# A nanobody against a Chloroflexota acyl-CoA thioesterase

Target, acyl-CoA thioesterase: MYSHESLIRVRYAETDAMGVVHHSSYIVWFELARTDWLEARGYSYAEFEATGYYLVVTEIGARYLRPARYGHDVIVRATLTEPRSRGLRYDYEVRHGGTQEVLITGFSRHILTDHQGNIRKFPAYMWETLQGPKET

Starting nanobody: QVQLVESGGGLVQAGGSLRLSCAASGSIFSSGIMGWYRQAPGKERELVAAINSSGGGTYYADSVKGRFTISRDNAKNTVYLQMNSLKPEDTAVYYCAARIDESRSPYWGQGTQVTVSS

This is the structural model for those sequences.
């Protein structure tokens, strides 16, 4: 699997009055995790965008099994699962950092566009990186 | 300027022990989460262990659970990884990481090599 695990501290601003993480905050954590995933492979998201591309979300989903709460630390695992020439899918798993209990699962689907919104193929060097994990 | 400095790596026989240290230098906020990642040749960097700022919340990868212990000394702003019952498959460069601000990338140390010979 082509994964990265991100360390995240739950912030008060991400929670409702009862200290429960708002359902939309997980979407932000998914984005942070895929940014970390890309950076772990040597590609800055900011540099990627500066060279003329956006990775545009076309679909996103989450299944809320148990809430995260203020004061928790969580681990978000982002896994690249469906690389295509013009798009890709990430799967996500949010776990409680202390108990390792799975709290949320999710996914996102993306297309690659230029800055004018035209759908583009991944550059060859990036496409090779997206094709799958190295076996050793 | 924030720096994370790993130490304690080296060559050890299988079944042996090492203790890694990660000392923060410069300005660091102690409210963050810190962890150890490792990267073996030809493999992706993987999270090995993490610890929260209070020291009560810990995470371990299944491959190291029961053998590795992460701990924290807040007075020294230092995180430790005690590695017992080492196996050749634990051979990797070990990196200390800290995420202090969710809007920014984690801070990374330079890495320390751990080599476990059979």
């Amino acid at each position: 699997m082509y994964s990265h695990e991100s360390l995240i501290r739950v912030r008060y601003a991400e929670t409702d009055a009862m200290g429960v993480v708002h359902h939309s905050s997980y979407i932000v954590w998914f984005e942070l995790a895929r940014t970390d995933w890309l950076e772990a492979r040597g590609y800055s998201y900011a540099e990627f965008e500066a060279t003329g591309y956006y990775l545009v979300v076309t679909e996103i989903g989450a299944r809320y099994l148990r809430p995260a709460r203020y004061g928790h630390d969580v681990i978000v695992r982002a896994t690249l699962t469906e690389p295509r020439s013009r798009g890709l899918r990430y799967d996500y798993e949010v776990r409680h950092g202390g108990t390792q209990e799975v709290l949320i699962t999710g996914f996102s689907r993306h297309i690659l566009t230029d800055h004018q919104g035209n759908i583009r193929k991944f550059p060859a060097y990036m496409w090779e990186t997206l094709q799958g994990p190295k076996e050793t | 300027q924030v720096q994370l400095v790993e130490s304690g790596g080296g060559l050890v026989q299988a079944g042996g022990s090492l203790r890694l240290s990660c000392a923060a230098s410069g300005s660091i906020f102690s409210s963050g989460i810190m962890g150890w990642y490792r990267q073996a040749p030809g493999k992706e960097r993987e999270l090995v262990a993490a610890i929260n700022s209070s020291g009560g919340g810990t995470y371990y990868a299944d491959s190291v659970k029961g053998r590795f212990t992460i701990s924290r000394d807040n007075a020294k702003n230092t995180v430790y990884l005690q590695m017992n019952s080492l196996k050749p498959e634990d051979t990797a460069v070990y990196y200390c990481a800290a995420r202090i601000d969710e809007s920014r990338s984690p801070y990374w140390g330079q890495g320390t090599q751990v080599t476990v010979s059979s």

The site centered on the target strand from S3 to R9, flanked by D73 and I75 on one side and helical residues L32 and D36 on the other. The nanobody covered it with its CDRs and part of its framework. Residues are numbered sequentially along each chain, not by an antibody scheme.

All structures and binding effects here are model predictions, with no experiment behind them. Each variant was built on the best design so far, called the template, and compared with it.

## CDR2 and CDR3 at the flanks

Y59K was predicted to be severely damaging. The binder's tyrosine had rested against target I75 and Q100, and with lysine the nanobody could not be placed reliably. A flexible, charged chain was probably a poorer cover for the isoleucine than a ring.

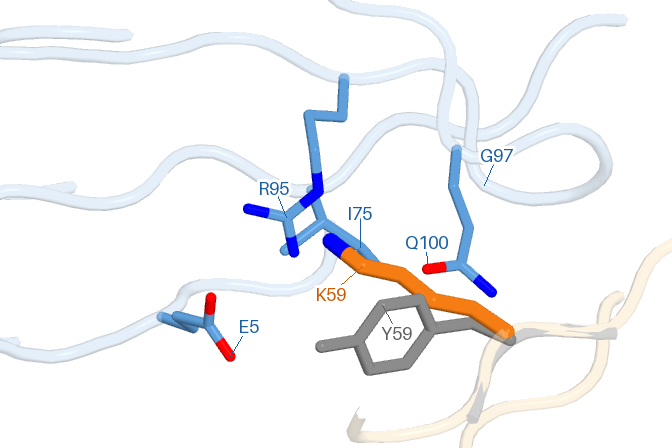
Y59K overlaid on the template's pose near target E5, I75 and Q100, with the old side chain gray, the new one orange and target residues blue. Only one of the repeated predictions is pictured each time, with dashes for its possible hydrogen bonds; a bond that most other predictions lack is treated as absent in the text.

R99L+I100V+S105W also came out far behind in the prediction, with no dependable binding mode. In the template, R99 had hydrogen-bonded to the target's L7 backbone, touched L32 and formed a salt bridge with D36. I100 had bonded through its backbone to target R11, and S105 to target E39. Leucine and tryptophan could not reproduce the original polar side chains, though no single mutation could be blamed.

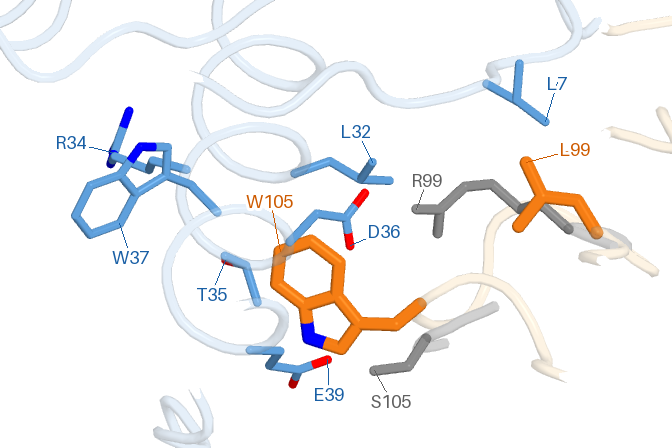
R99L and S105W overlaid on the template's pose near target L7, L32, D36 and E39.

I100N was predicted to be advantageous and became the template. The backbone hydrogen bond to target R11 faded to a marginal contact, so the contacts did not explain the gain. A polar side chain may simply have suited a position facing solvent.

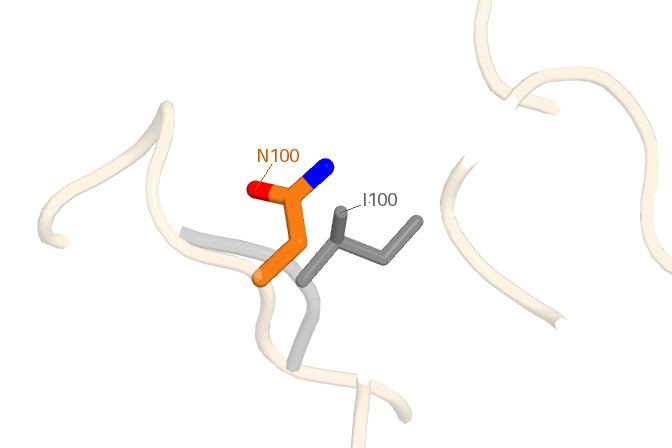
I100N, with no target residue near enough to be drawn.

## Around target L7

With I33M+G56S the modelled interaction got stronger, and both mutations were carried forward. M33 kept the isoleucine's contacts with target L7 and D73, reached I75 and G97, and added a backbone hydrogen bond to D73. S56 had no lasting contact. Methionine's longer, pliable chain was a plausible cause, but neither mutation was tested alone.

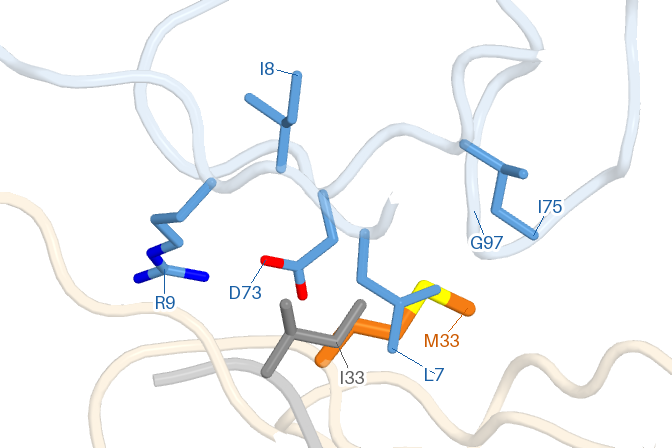
I33M among target L7, D73, I75 and G97.

S53P+R99K was predicted to be very harmful, leaving the pose uncertain. S53 had only grazed target R9 and D73, whereas R99 had linked the target's L7 backbone to D36. Lysine kept the charge without arginine's broad hydrogen-bonding group, and proline may also have strained CDR2.

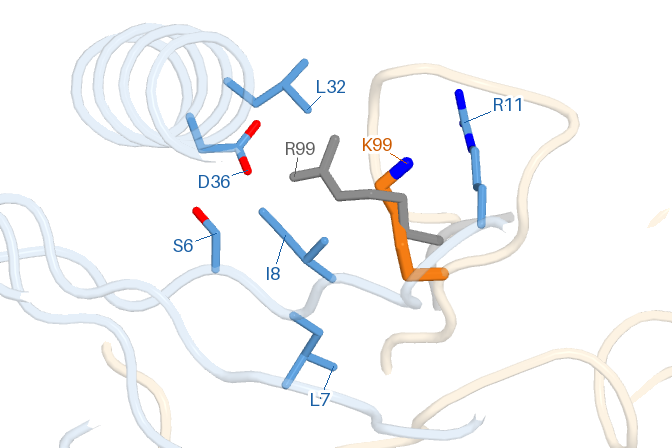
R99K near target L7, I8, L32 and D36.

M33R made the modelled interaction much weaker, and no trustworthy pose emerged. Although target D73 offered an opposite charge nearby, methionine had also covered L7 and I75, a nonpolar patch that probably suited arginine poorly.

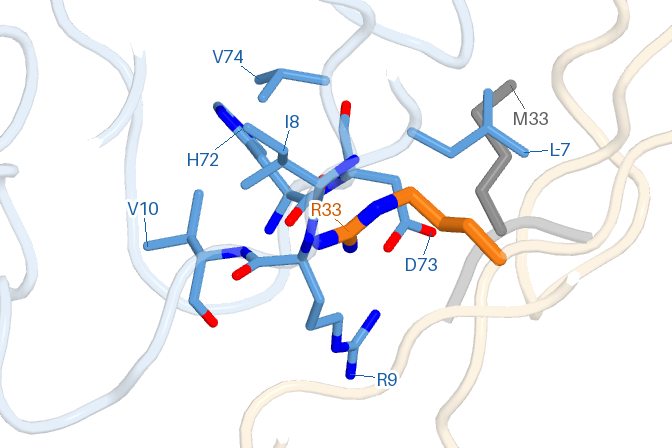
M33R overlaid on the template's pose near target L7, R9 and D73.

## CDR1 and CDR2 beside target R9 and D73

N52H+Y59K came out behind in the prediction. H52 sat more closely against target D73 than asparagine had, and K59 now retained the I75 and Q100 contacts while forming a salt bridge with target E5. The binder's T58 backbone lost its bond to Q100. The new charge pair was not enough to favor this combination.

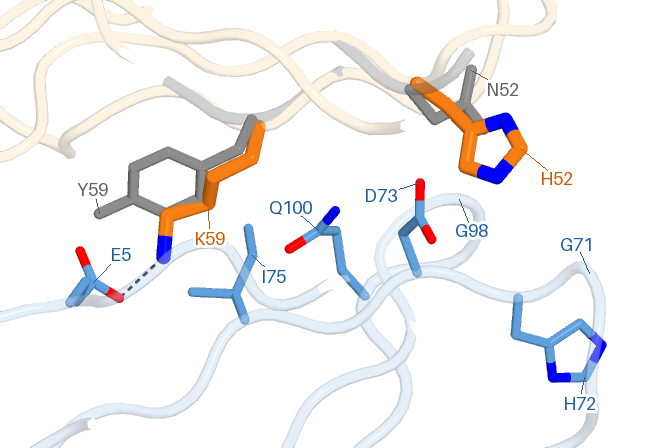
N52H and Y59K near target E5, D73, I75 and Q100.

S31Y+G32D+R99I was predicted to be strongly damaging. D32 gained a salt bridge with target R9, but Y31 lost the backbone bond to that residue. I99 lay along target L7, I8 and R9, giving up both the L7 hydrogen bond and the D36 salt bridge. Nonpolar contact apparently did not make up for these losses.

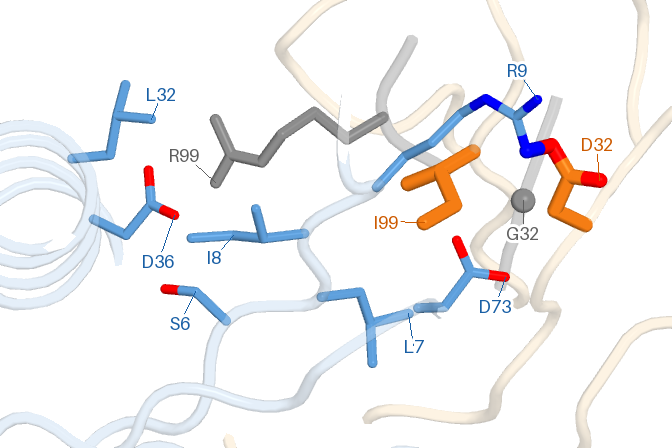
G32D and R99I near target L7, I8, R9, D36 and D73.

G32S alone left the modelled interaction far weaker. Glycine had skimmed target R9 and D73, while serine held no persistent contact, and the binder's M33 and T58 lost their backbone bonds to target D73 and Q100. So large an effect from so small a side chain suggested that CDR1 relied on glycine's compactness or backbone freedom.

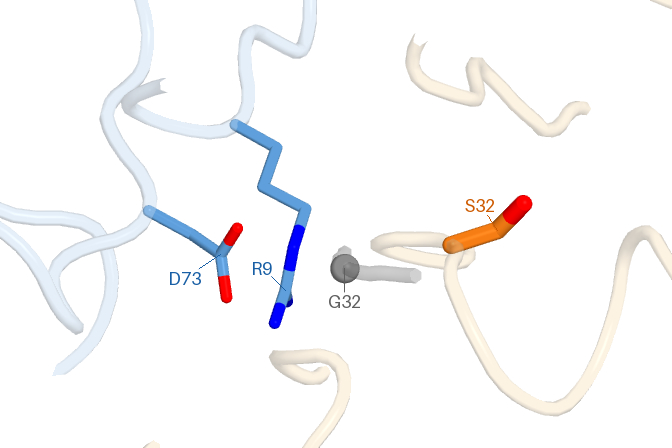
G32S beside target R9 and D73.

G32E+A50P was predicted to be harmful. E32 found no stable partner, and P50 touched target L7 as alanine had. The binder's M33 lost its D73 bond and its contacts with target I75 and G97, consistent with a disturbed CDR1, though proline may have contributed.

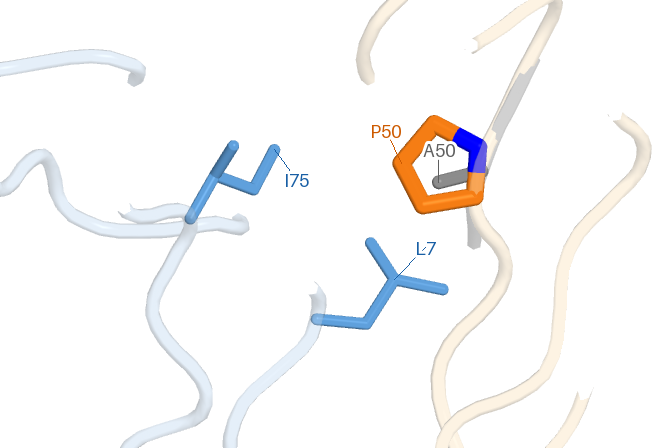
A50P beside target L7 and I75.

M33F+R99Y fell far behind in the prediction, with no well-defined complex. Rigid rings replaced the two flexible side chains that had met target L7. Tyrosine could not form the salt bridge to target D36, and phenylalanine may have fitted methionine's space poorly.

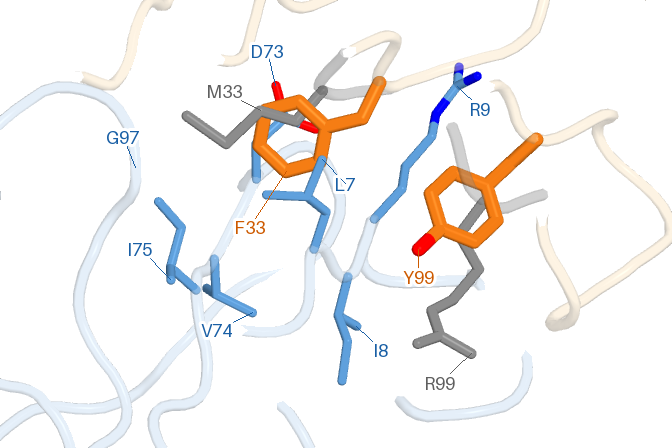
M33F and R99Y near target L7, R9, D73 and I75.

S31D+G32F weakened the modelled interaction. D31 preserved the backbone bond to target R9 without adding a salt bridge, and F32 only brushed that arginine. The binder's M33 again lost its D73 bond and G97 contact, as might be expected if a side chain at position 32 shifted the loop.

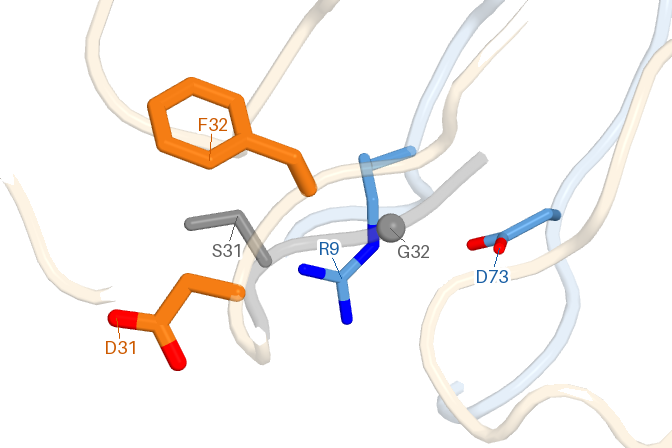
S31D and G32F beside target R9 and D73.

## The loop edges and the central strand

D101N+S103Q+S105T was predicted to be damaging. N101 still lay against target R11, Q103 lost serine's faint contact with it, and T105 remained at the fringe of target E39. Removing a negative charge beside an arginine may have mattered, but the contacts changed too little to tell.

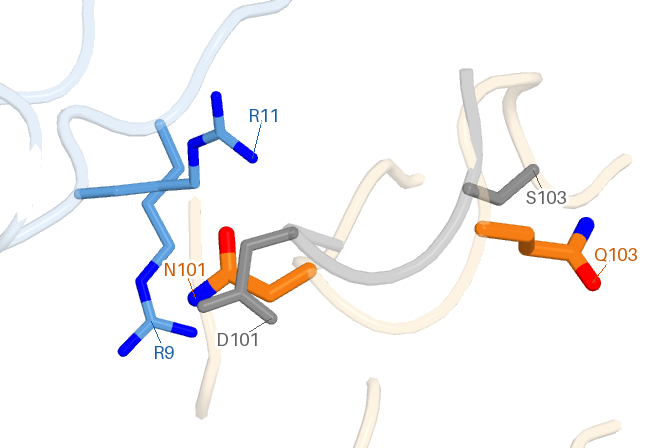
D101N and S103Q near target R9 and R11.

N52Y+D101W+R104I came out well behind in the prediction, and its placement was unreliable. D101 had contacted target R11, while N52 lightly met target D73 and G98, and R104 target L32 and D36. Adding two bulky rings and removing two charges may have been too much for this largely polar rim.

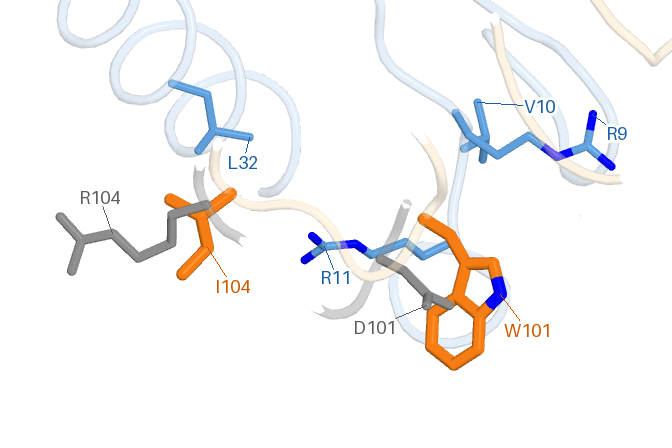
D101W and R104I overlaid on the template's pose near target R9, R11 and L32.

N52S+S54F+P106L was predicted to be helpful and became the template. The mutated residues themselves made only slight contacts: S52 with target D73, F54 newly with R9, and L106 with D36, which proline had touched more fully. Elsewhere, the binder's E44 gained target Y2 and a bond to the S3 backbone, and R99 regained target L32. S31 and M33 lost their backbone bonds to the target, so those were evidently dispensable. A reseating of the whole nanobody may have explained the gain.

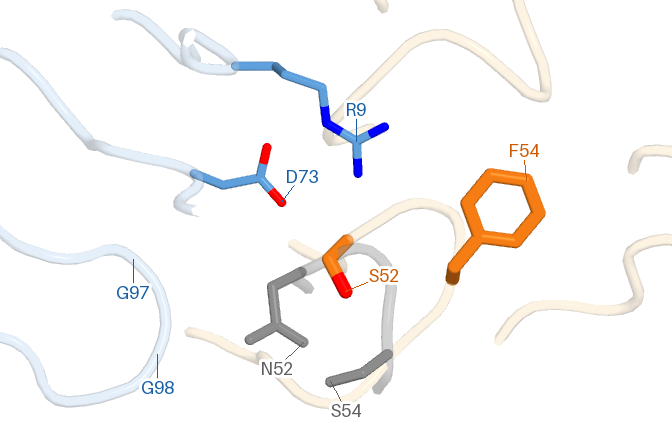
N52S and S54F near target R9, D73, G97 and G98.

G35M+T58N was predicted to be tolerated, with no clear change, and was not kept. M35 pressed against target L7 more than glycine had, but the binder's L47 and A50 lost that leucine, apparently trading one covering for another. N58 gave up threonine's weak contacts with target G97 and G98.

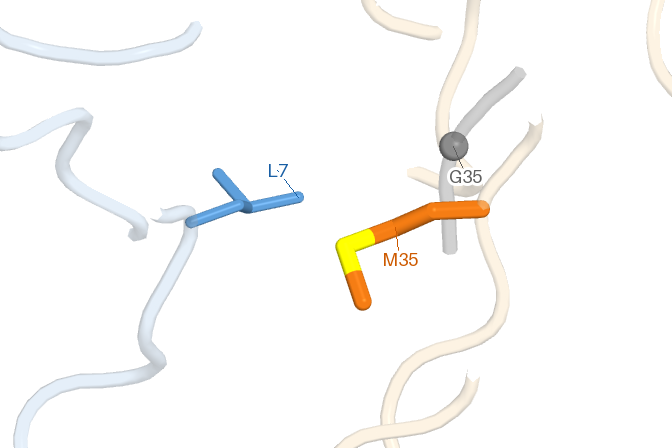
G35M beside target L7.

With S31N+R99K, the modelled interaction became much weaker. N31 lost a glancing contact with target R9. K99 kept the salt bridge to target D36 and touched L7, but lost the L7 backbone bond and the L32 contact. This suggested that positive charge was only part of arginine's contribution.

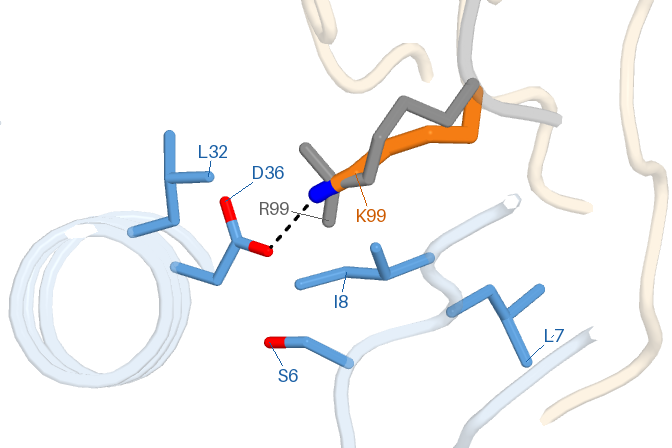
R99K near target L7, L32 and D36.

## The interface as a whole

The best design carried I33M+N52S+S54F+G56S+I100N+P106L. It came out far ahead of the starting nanobody in the prediction, with a confidently modelled interface.

Its sequence: QVQLVESGGGLVQAGGSLRLSCAASGSIFSSGMMGWYRQAPGKERELVAAISSFGSGTYYADSVKGRFTISRDNAKNTVYLQMNSLKPEDTAVYYCAARNDESRSLYWGQGTQVTVSS

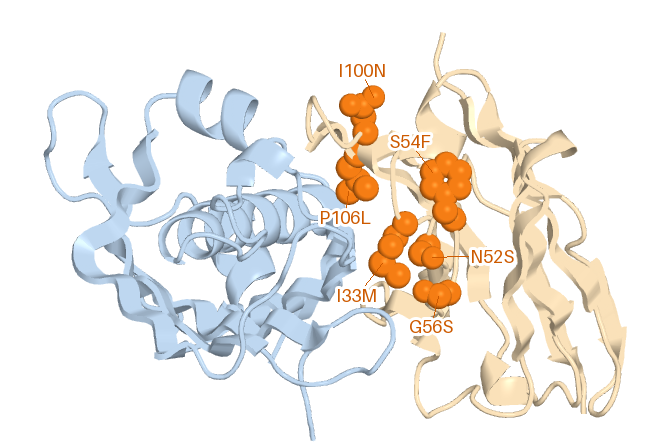
The final complex, with the target pale blue, the binder pale orange and side chains that differ from the start as orange spheres.

The predictions favored nonpolar cover for target L7 and I75, supplied by the binder's M33, L47, A50 and Y59, with glycine preceding M33. They also favored arginine at binder position 99, joining the target's L7 backbone to L32 and D36. Every variant that replaced it fell far behind, although each carried other mutations too.

At the rim, the preferred design kept polar and charged residues: asparagine at 100, D101 against target R9, E102 bonded through its backbone to target R11, and R104 paired with target E14. In the framework, Y37 and E44 bonded to the target's E5 and S3 backbone, E44 paired with target R41, and W108 lay against target H4, though none of these three positions was varied.

The predictions argued against any of the side chains tried at position 32, positive charge at 33 or 59, and replacing R99, even with lysine. A new salt bridge or extra nonpolar contact was not favored when the central contacts or loop shape appeared to pay for it.